The target is a PTS EIIB type-1 domain-containing protein from Spiroplasma, possibly just one domain of it: MAKIYIKYDNPEQIHNELNQLLGHADAKKATGKKGAKADQIDGYDIKLLRDIIDGLGGDANIKLLDNCATRLRVTVFDASLVDEPKLKTTKALGVKTAGTGVQVIYGPYISSLKPAIEKLWVNHN

The starting design is an 86-residue minibinder: SNESEEEKRELKRELKEMIQEMKEMIKEFIKKYGKVSEDLIMYLQLLLMLQDYIENASLEELREILREMREIREDIEEPMEEIINQ

The two are predicted to dock like this:
């Protein structure tokens, strides 16, 4: 598969791009101490969790929801329903689809994010 | 234990070294060729997120994180030949 490259006109752009990258590295931390609000699960806005599920093709498209240290690992029924642009709006750093397997890189906070996604997904099934 | 804390420090130092090496690699690619792959930028972004996270991570988390970062690194290559031939 062809690699995508980011082009820079001069070395000063390197400094600016690294600073922007550092800003995009920020991830909202979930703490177990926040009170449950009607619009949140485990400190995550339900809209965020819904957007993730919708980006995976919706509740009915998810067969298995799992994670590793930095990635959400999903088995879907129909990979053509996966909406990468939608997943990118949820601050996914990268999306890789191979067959019916979908890996979404969220970084280390996936350990708190995945259970929250799972709670919303189970309540719809 | 003291052994657990020593290993944590070593793993945190390894991550910091990976960050510096990746920053220098990206800078050199951009300086020499005016471009760098999105994959390499994503990798640095992920490393920087991990730097903030690992201050409170358990030893088992640190081991898993570094294992996964090595796996991701193997999946992303930046061959000089591909950049030159663009």
């Amino acid at each position: 598969m062809a690699k995508i490259y980011i082009k820079y006109d001069n070395p000063e752009q390197i400094h600016n791009e690294l600073n922007q990258l550092l800003g995009h590295a920020d991830a909202k931390k979930a703490t177990g101490k926040k009170g449950a609000k009607a619009d949140q699960i485990d400190g995550y806005d339900i809209k965020l969790l819904r957007d993730i599920i919708d980006g995976l093709g919706g509740d009915a498209n998810i067969k298995l929801l799992d994670n590793c240290a930095t990635r959400l690992r999903v088995t879907v029924f129909d990979a053509s329903l996966v909406d990468e642009p939608k997943l990118k709006t949820t601050k996914a750093l990268g999306v890789k689809t191979a067959g019916t397997g979908v890996q979404v890189i969220y970084g280390p906070y996936i350990s708190s994010l995945k259970p929250a996604i799972e709670k919303l997904w189970v309540n719809h099934n | 234990s003291n052994e657990s804390e020593e290993e944590k420090r070593e793993l945190k130092r390894e991550l910091k070294e990976m960050i510096q090496e990746m920053k220098e690699m990206i800078k050199e690619f951009i300086k020499k060729y005016g471009k760098v792959s999105e994959d390499l930028i994503m990798y640095l972004q992920l490393l920087l997120m991990l730097q903030d996270y690992i201050e409170n991570a358990s030893l088992e988390e640190l081991r898993e994180i570094l294992r996964e970062m090595r796996e991701i690194r193997e999946d992303i290559e930046e061959p000089m030949e591909e950049i030159i031939n663009q």

The site combines the target's N-terminal strand, a helical face carrying I14, L18 and L22, a largely nonpolar patch from L93, I105, P108 and Y109, and the C68–T70 loop beside R71. The binder starts with a short strand paired to the target's, helix 1 alongside, helix 2 across the nonpolar surface and helix 3 by the loop. All structures and binding effects here are computed by a structure prediction model, not measured in a laboratory. Each trial is compared with the baseline, the best design so far.

Trial 1 makes L44A, Q45S and E68L, and predicted binding falls sharply. Binder L44 and Q45 both rest against target L21, while E68 hydrogen-bonds to the backbone of target A69 and T70 and forms a salt bridge with R71. Leucine can do neither, and the smaller side chains offer less surface. The variant cannot be placed reliably, so the blame cannot be divided, and the starting design stays.

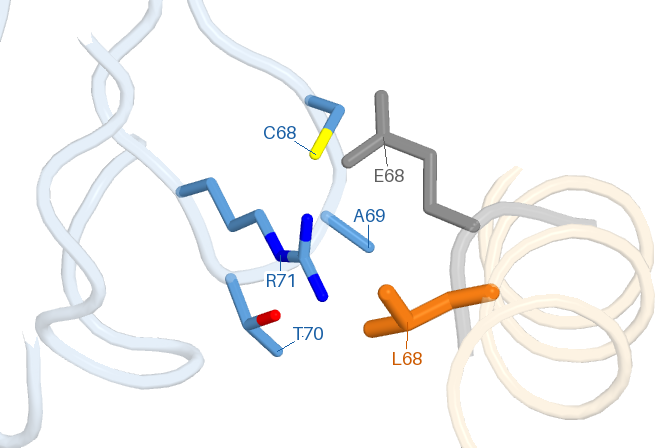
E68L near target C68, A69, T70 and R71, with the old side chain gray, the new one orange and target residues blue. The close-ups each come from a single predicted structure, whose polar contacts are dashed; only those that persist from model to model count as bonds in the text.

In trial 2, think of I41L, Q45E and L48Y as a predicted upgrade. All lie in helix 2. Position 41 gives up target I6 and L21 and only grazes Y8. Position 45 leaves target L21 for L18 and a hydrogen bond to H15, and position 48 moves from target L22 to H15. Binder D52 also no longer sits near the like-charged target D26. The helix seems to reseat, with no single mutation clearly responsible. All three enter the baseline.

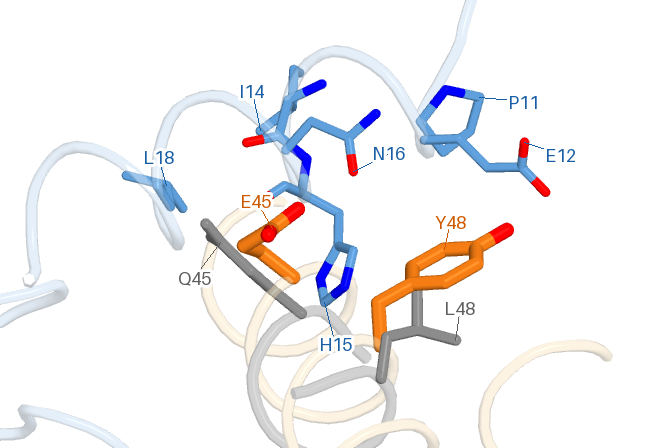
Q45E and L48Y near target I14, H15 and L18, with the old binder laid onto the new pose.

L46Q, in trial 3, probably makes no real difference to binding. The helix 2 leucine touches target T70 and L93, and glutamine keeps only L93. Small shifts elsewhere, including a hydrogen bond from binder E71 to target Q103, may compensate. The leucine stays.

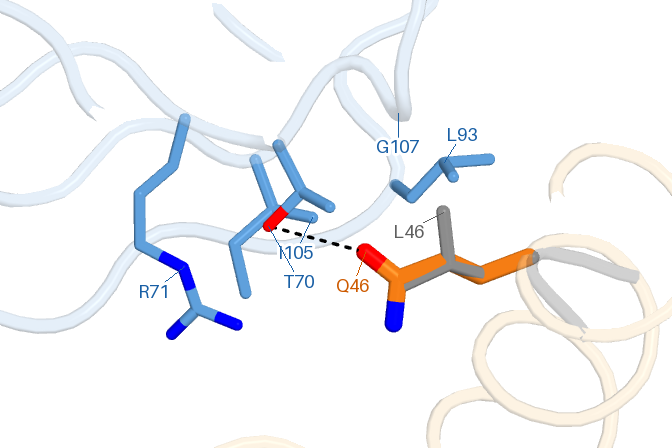
L46Q near target T70, L93 and I105, with the old binder laid onto the new pose.

Trial 4 makes V36A in the binder's strand, and predicted binding goes up. Valine leans against target I6, whereas alanine shows a backbone hydrogen bond to it. Binder L41 now reaches I6 too, and E78 pairs with target K96. Alanine is usually the poorer strand former, but here less bulk may let the chains settle together. V36A is carried forward.

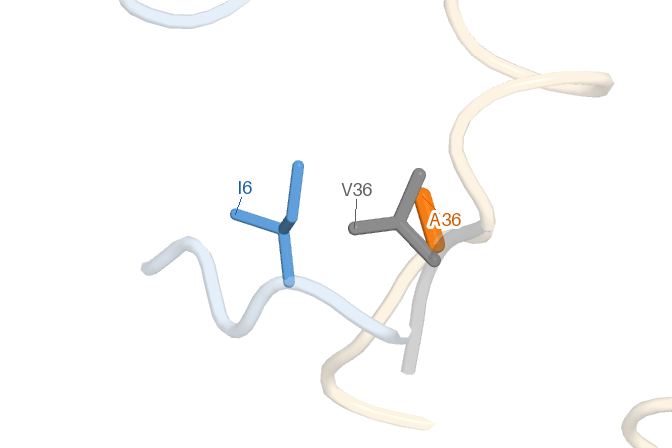
V36A beside target I6, with the old binder laid onto the new pose.

For trial 5, Y53F, E64A and D75E amount to an expected improvement. At position 53 in helix 2, phenylalanine covers target P108 and Y109 as tyrosine did, suggesting that the ring is enough. In helix 3, position 64 just brushes target A69 either way, and E75 keeps the salt bridge to target R71 while its link to K96 becomes a simple contact. Binder E38 gains a backbone hydrogen bond with target I4. The credit cannot be assigned, and all three join the baseline.

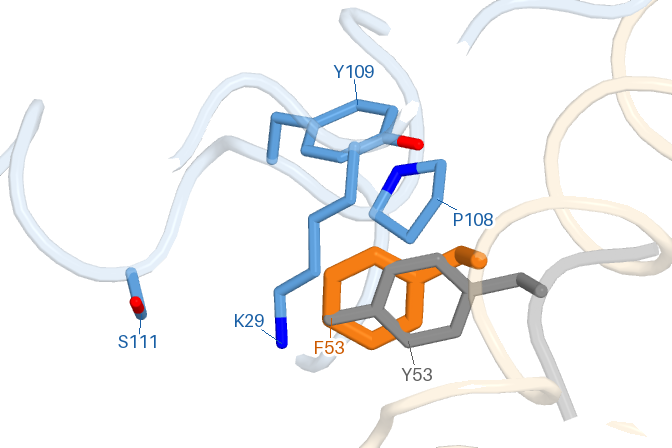
Y53F beside target P108 and Y109.

Trial 6, with M22D, Y33H and M49Q, probably impairs binding severely. Positions 22 and 33 in helix 1 have no lasting contact with the target before or after. Binder M49 spans target L93, P108 and Y109, but glutamine keeps only P108, and binder L46 loses target I105. A polar amide may suit this patch poorly, though aspartate at 22 could also unsettle the binder's fold. The baseline stands.

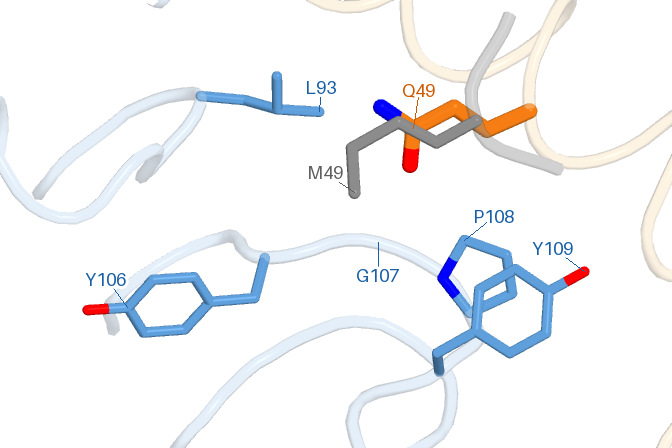
M49Q near target L93, P108 and Y109.

Trial 7 combines Y48A, A57D and Q86E, and predicted binding drops steeply, leaving no trustworthy placement. In the current baseline, neither binder Y48 nor the loop residue A57 consistently touches the target. The terminal Q86 lies against target Y5 and hydrogen-bonds to it, which a charged replacement might disturb. These contacts hardly explain so large a loss. Nothing is kept.

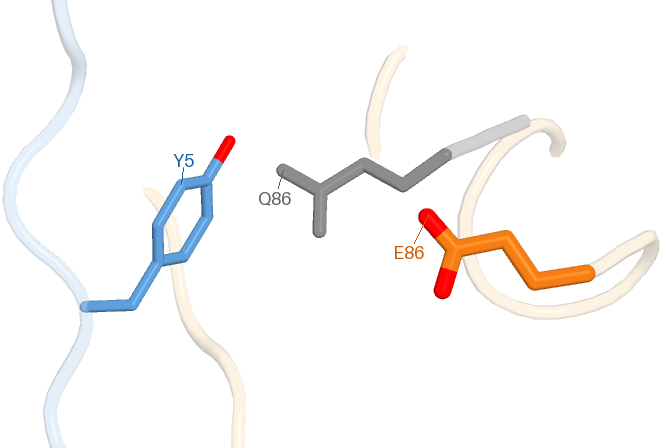
Q86E beside target Y5, with the variant laid onto the earlier design's pose.

Think of trial 8, E45L, Y48I and L50I, as neutral in the prediction. Binder E45, by now against target L22 and L93, becomes a leucine touching L18 and L22. I48 reaches target H15 and L18, and I50 adds target T70 to its P108 contact. Helix 1 meanwhile loses target P11 and I14, perhaps cancelling the gains. The baseline is unchanged.

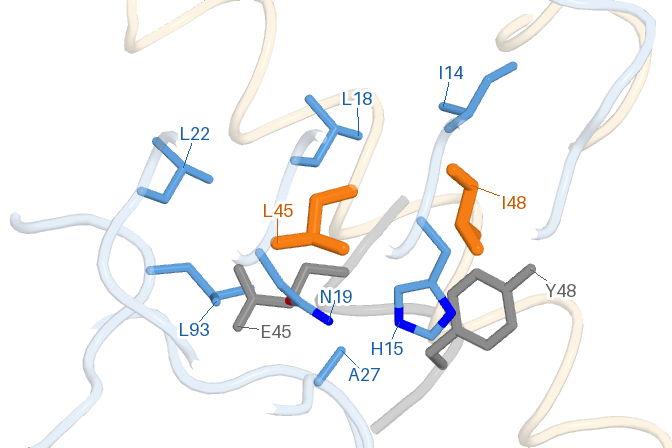
E45L and Y48I near target H15, L18, L22 and L93.

Y48R, in trial 9, probably leaves binding where it was. Unlike the tyrosine, arginine lies against target H15 and hydrogen-bonds to it. However, binder E38 loses its hold on target I4, and K31 leaves target P11. This looks like an even trade, and tyrosine stays.

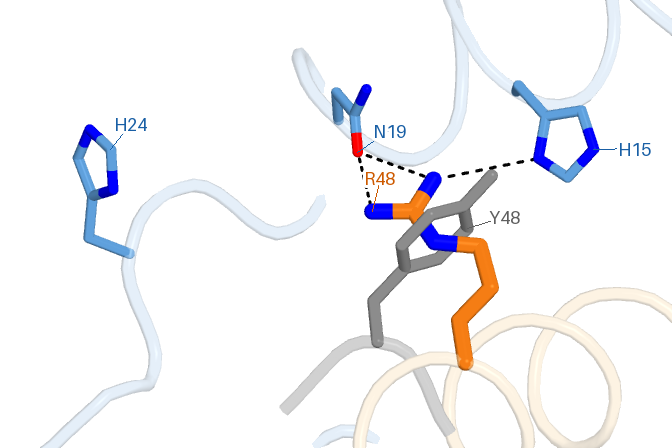
Y48R near target H15, N19 and H24.

Trial 10 puts K27Y in helix 1, and predicted binding is flat. The ring settles against target I14 and L18, where the lysine makes no persistent contact, but the backbone hydrogen bond from binder E38 to target I4 disappears. Extra nonpolar contact brings no net benefit, and the mutation is dropped.

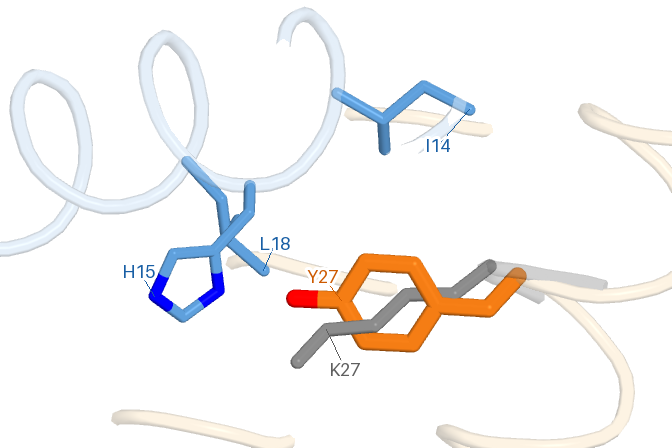
K27Y near target I14, H15 and L18.

In trial 11, E45R, D52P and E75D come out as a predicted downgrade. R45 trades target L22 and L93 for L18, L21 and a salt bridge with E17, while D75 forms salt bridges with target R71 and K96. Position 52 loses only a faint contact with target Y109, but proline lacks a backbone NH and may distort helix 2. That is a plausible cause, though not isolated. The baseline holds.

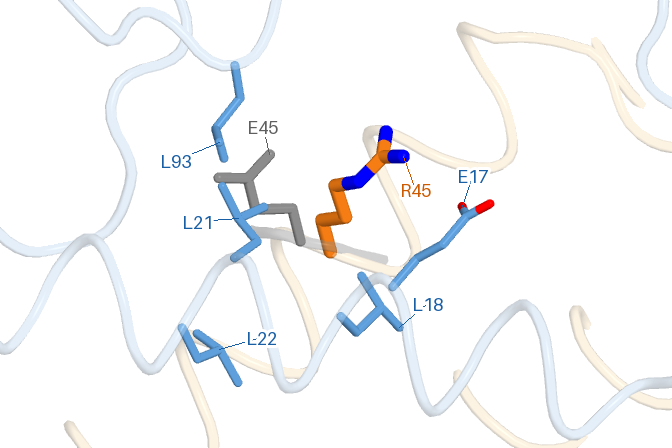
E45R near target E17, L18, L21, L22 and L93.

Trial 12, with E45Q, E60Y and E61M, probably has little effect on binding. Glutamine meets target L22 and L93 just as glutamate does, suggesting that the charge at 45 is dispensable. In helix 3, position 60 stays clear of the target, and M61 only skims target A69, P108 and S111. None is adopted.

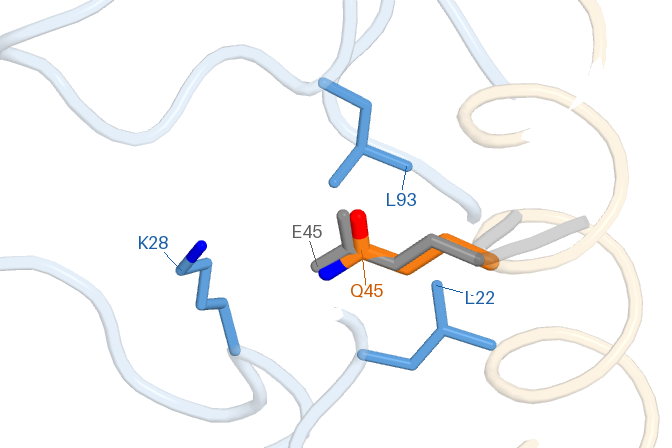
E45Q near target L22, K28 and L93.

Trial 13 makes E68K alone, and predicted binding falls heavily, with no dependable model of the complex. The binder's glutamate accepts hydrogen bonds from the backbone of target A69 and T70, also bonds to T70's side chain, and pairs with R71. Lysine cannot accept those bonds and would bring positive charge toward the arginine. This single change points to position 68 as an anchor, and glutamate stays.

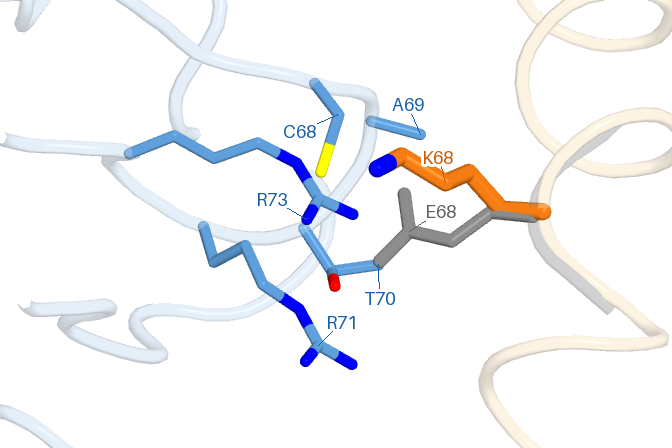
E68K by target C68, A69, T70, R71 and R73, with the variant laid onto the earlier design's pose.

For trial 14, think of E38M, A64I and E68W as a major predicted downgrade. Binder E38 contacts target I4, partly through its backbone, and A64 sits at the fringe of target A69. Tryptophan replaces the carboxylate at 68 with a bulky neutral ring, which is the likeliest problem, although the variant's position is too uncertain to show it. All three are discarded.

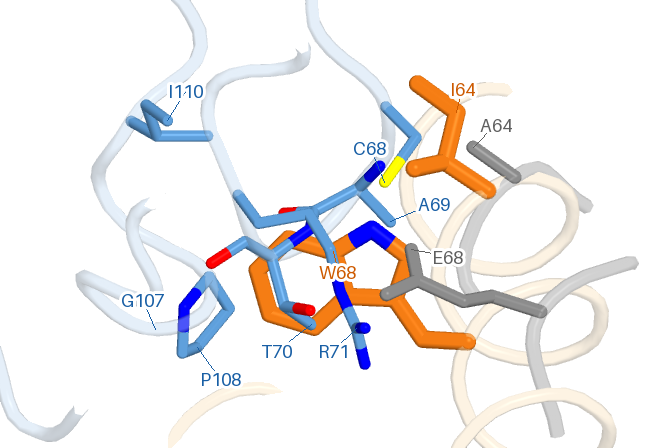
E68W and A64I near target C68, A69, T70 and R71, with the variant laid onto the earlier design's pose.

E78T, in trial 15, probably weakens binding. The helix 3 glutamate only lightly touches target K96, and threonine loses even that. Farther away, binder D39 loses its salt bridge with target K3, and M49 leaves target Y109. Lost charge attraction or threonine's poorer fit in a helix could contribute, since the local contact alone explains little. E78 remains.

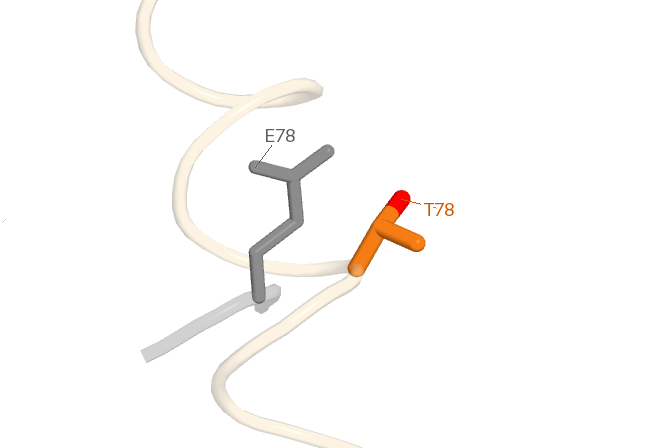
E78T with the old binder laid onto the new pose, and no target residue close enough to be drawn.

Trial 16 makes E45R, F53R and E68Q, and predicted binding is far lower, without a credible bound arrangement. Binder E45 lies against target L22 and L93, and F53 against P108 and Y109, and both become positively charged. Q68 keeps roughly the glutamate's shape but cannot form its salt bridge with target R71. The loss fits a need for that charge without proving it. The baseline is retained.

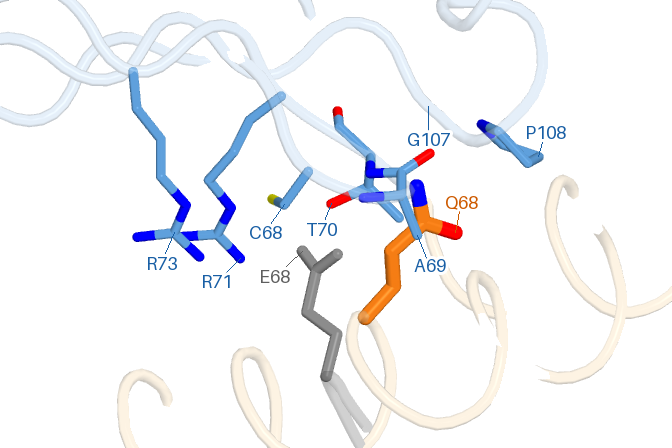
E68Q near target C68, A69, T70, R71 and R73, with the variant laid onto the earlier design's pose.

In trial 17, S4D, E45K and M80I are a neutral set for predicted binding. Binder positions 4 and 80 stay away from the target. K45 keeps target L93 and exchanges L22 for L21, presumably through its hydrocarbon stem, while binder E38 loses target I4. Even charge reversal at 45 appears tolerable, but the baseline stays.

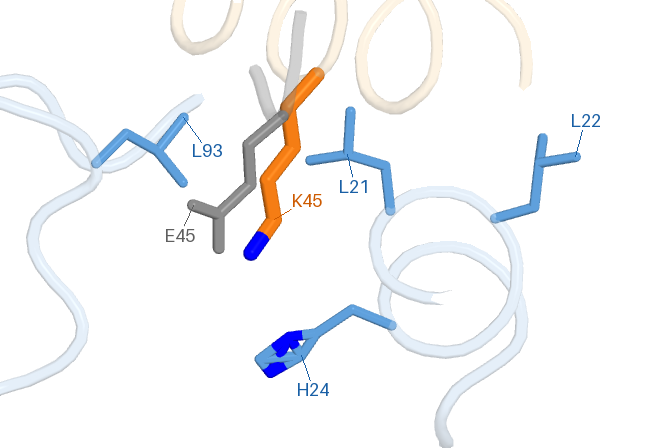
E45K near target L21, L22, H24 and L93.

The best design is the one from trial 5, carrying V36A, I41L, Q45E, L48Y, Y53F, E64A and D75E. It has a confidently modelled interface and is predicted to bind far better than the start: SNESEEEKRELKRELKEMIQEMKEMIKEFIKKYGKASEDLLMYLELLYMLQDFIENASLEELRAILREMREIREEIEEPMEEIINQ

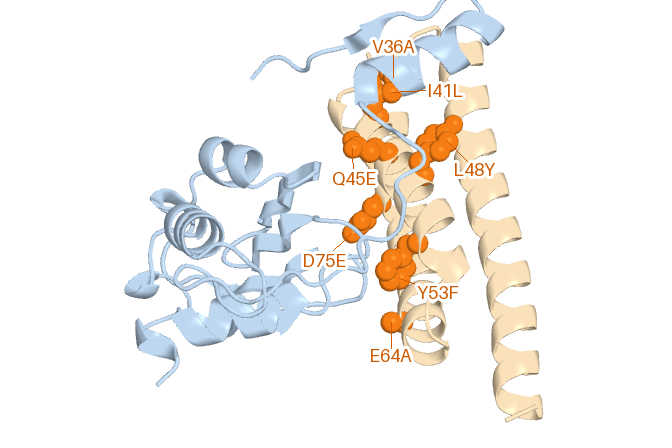
The whole final complex, with the target pale blue, the binder pale orange and side chains that differ from the start as orange spheres.

For this target, the predictions favor above all a glutamate at binder position 68, engaging the target's A69–T70 backbone and R71. Every variant lacking it fares far worse, though only lysine is tested alone. Binder E71 and E75 add salt bridges to target R73 and R71, D39 pairs with target K3, and glutamate is preferred to threonine at 78.

The models also favor backbone pairing of binder G34, A36 and E38 with target Y8, I6 and I4, with a small side chain at 36 and with binder I83 and Q86 against target Y5. Helix 2 supplies the nonpolar face: L41 and L44 meet target L18, while M42, L46, M49, L50 and the F53 ring cover the patch from target L93 and I105 to P108 and Y109. Position 46 tolerates glutamine, 45 takes several long side chains, and added contacts at 27 or 48 bring no predicted gain. The thing to avoid most is losing the carboxylate at 68. On the weaker evidence of combined mutations, the predictions also argue against polar or charged replacements at 49 and 53, and against proline in helix 2.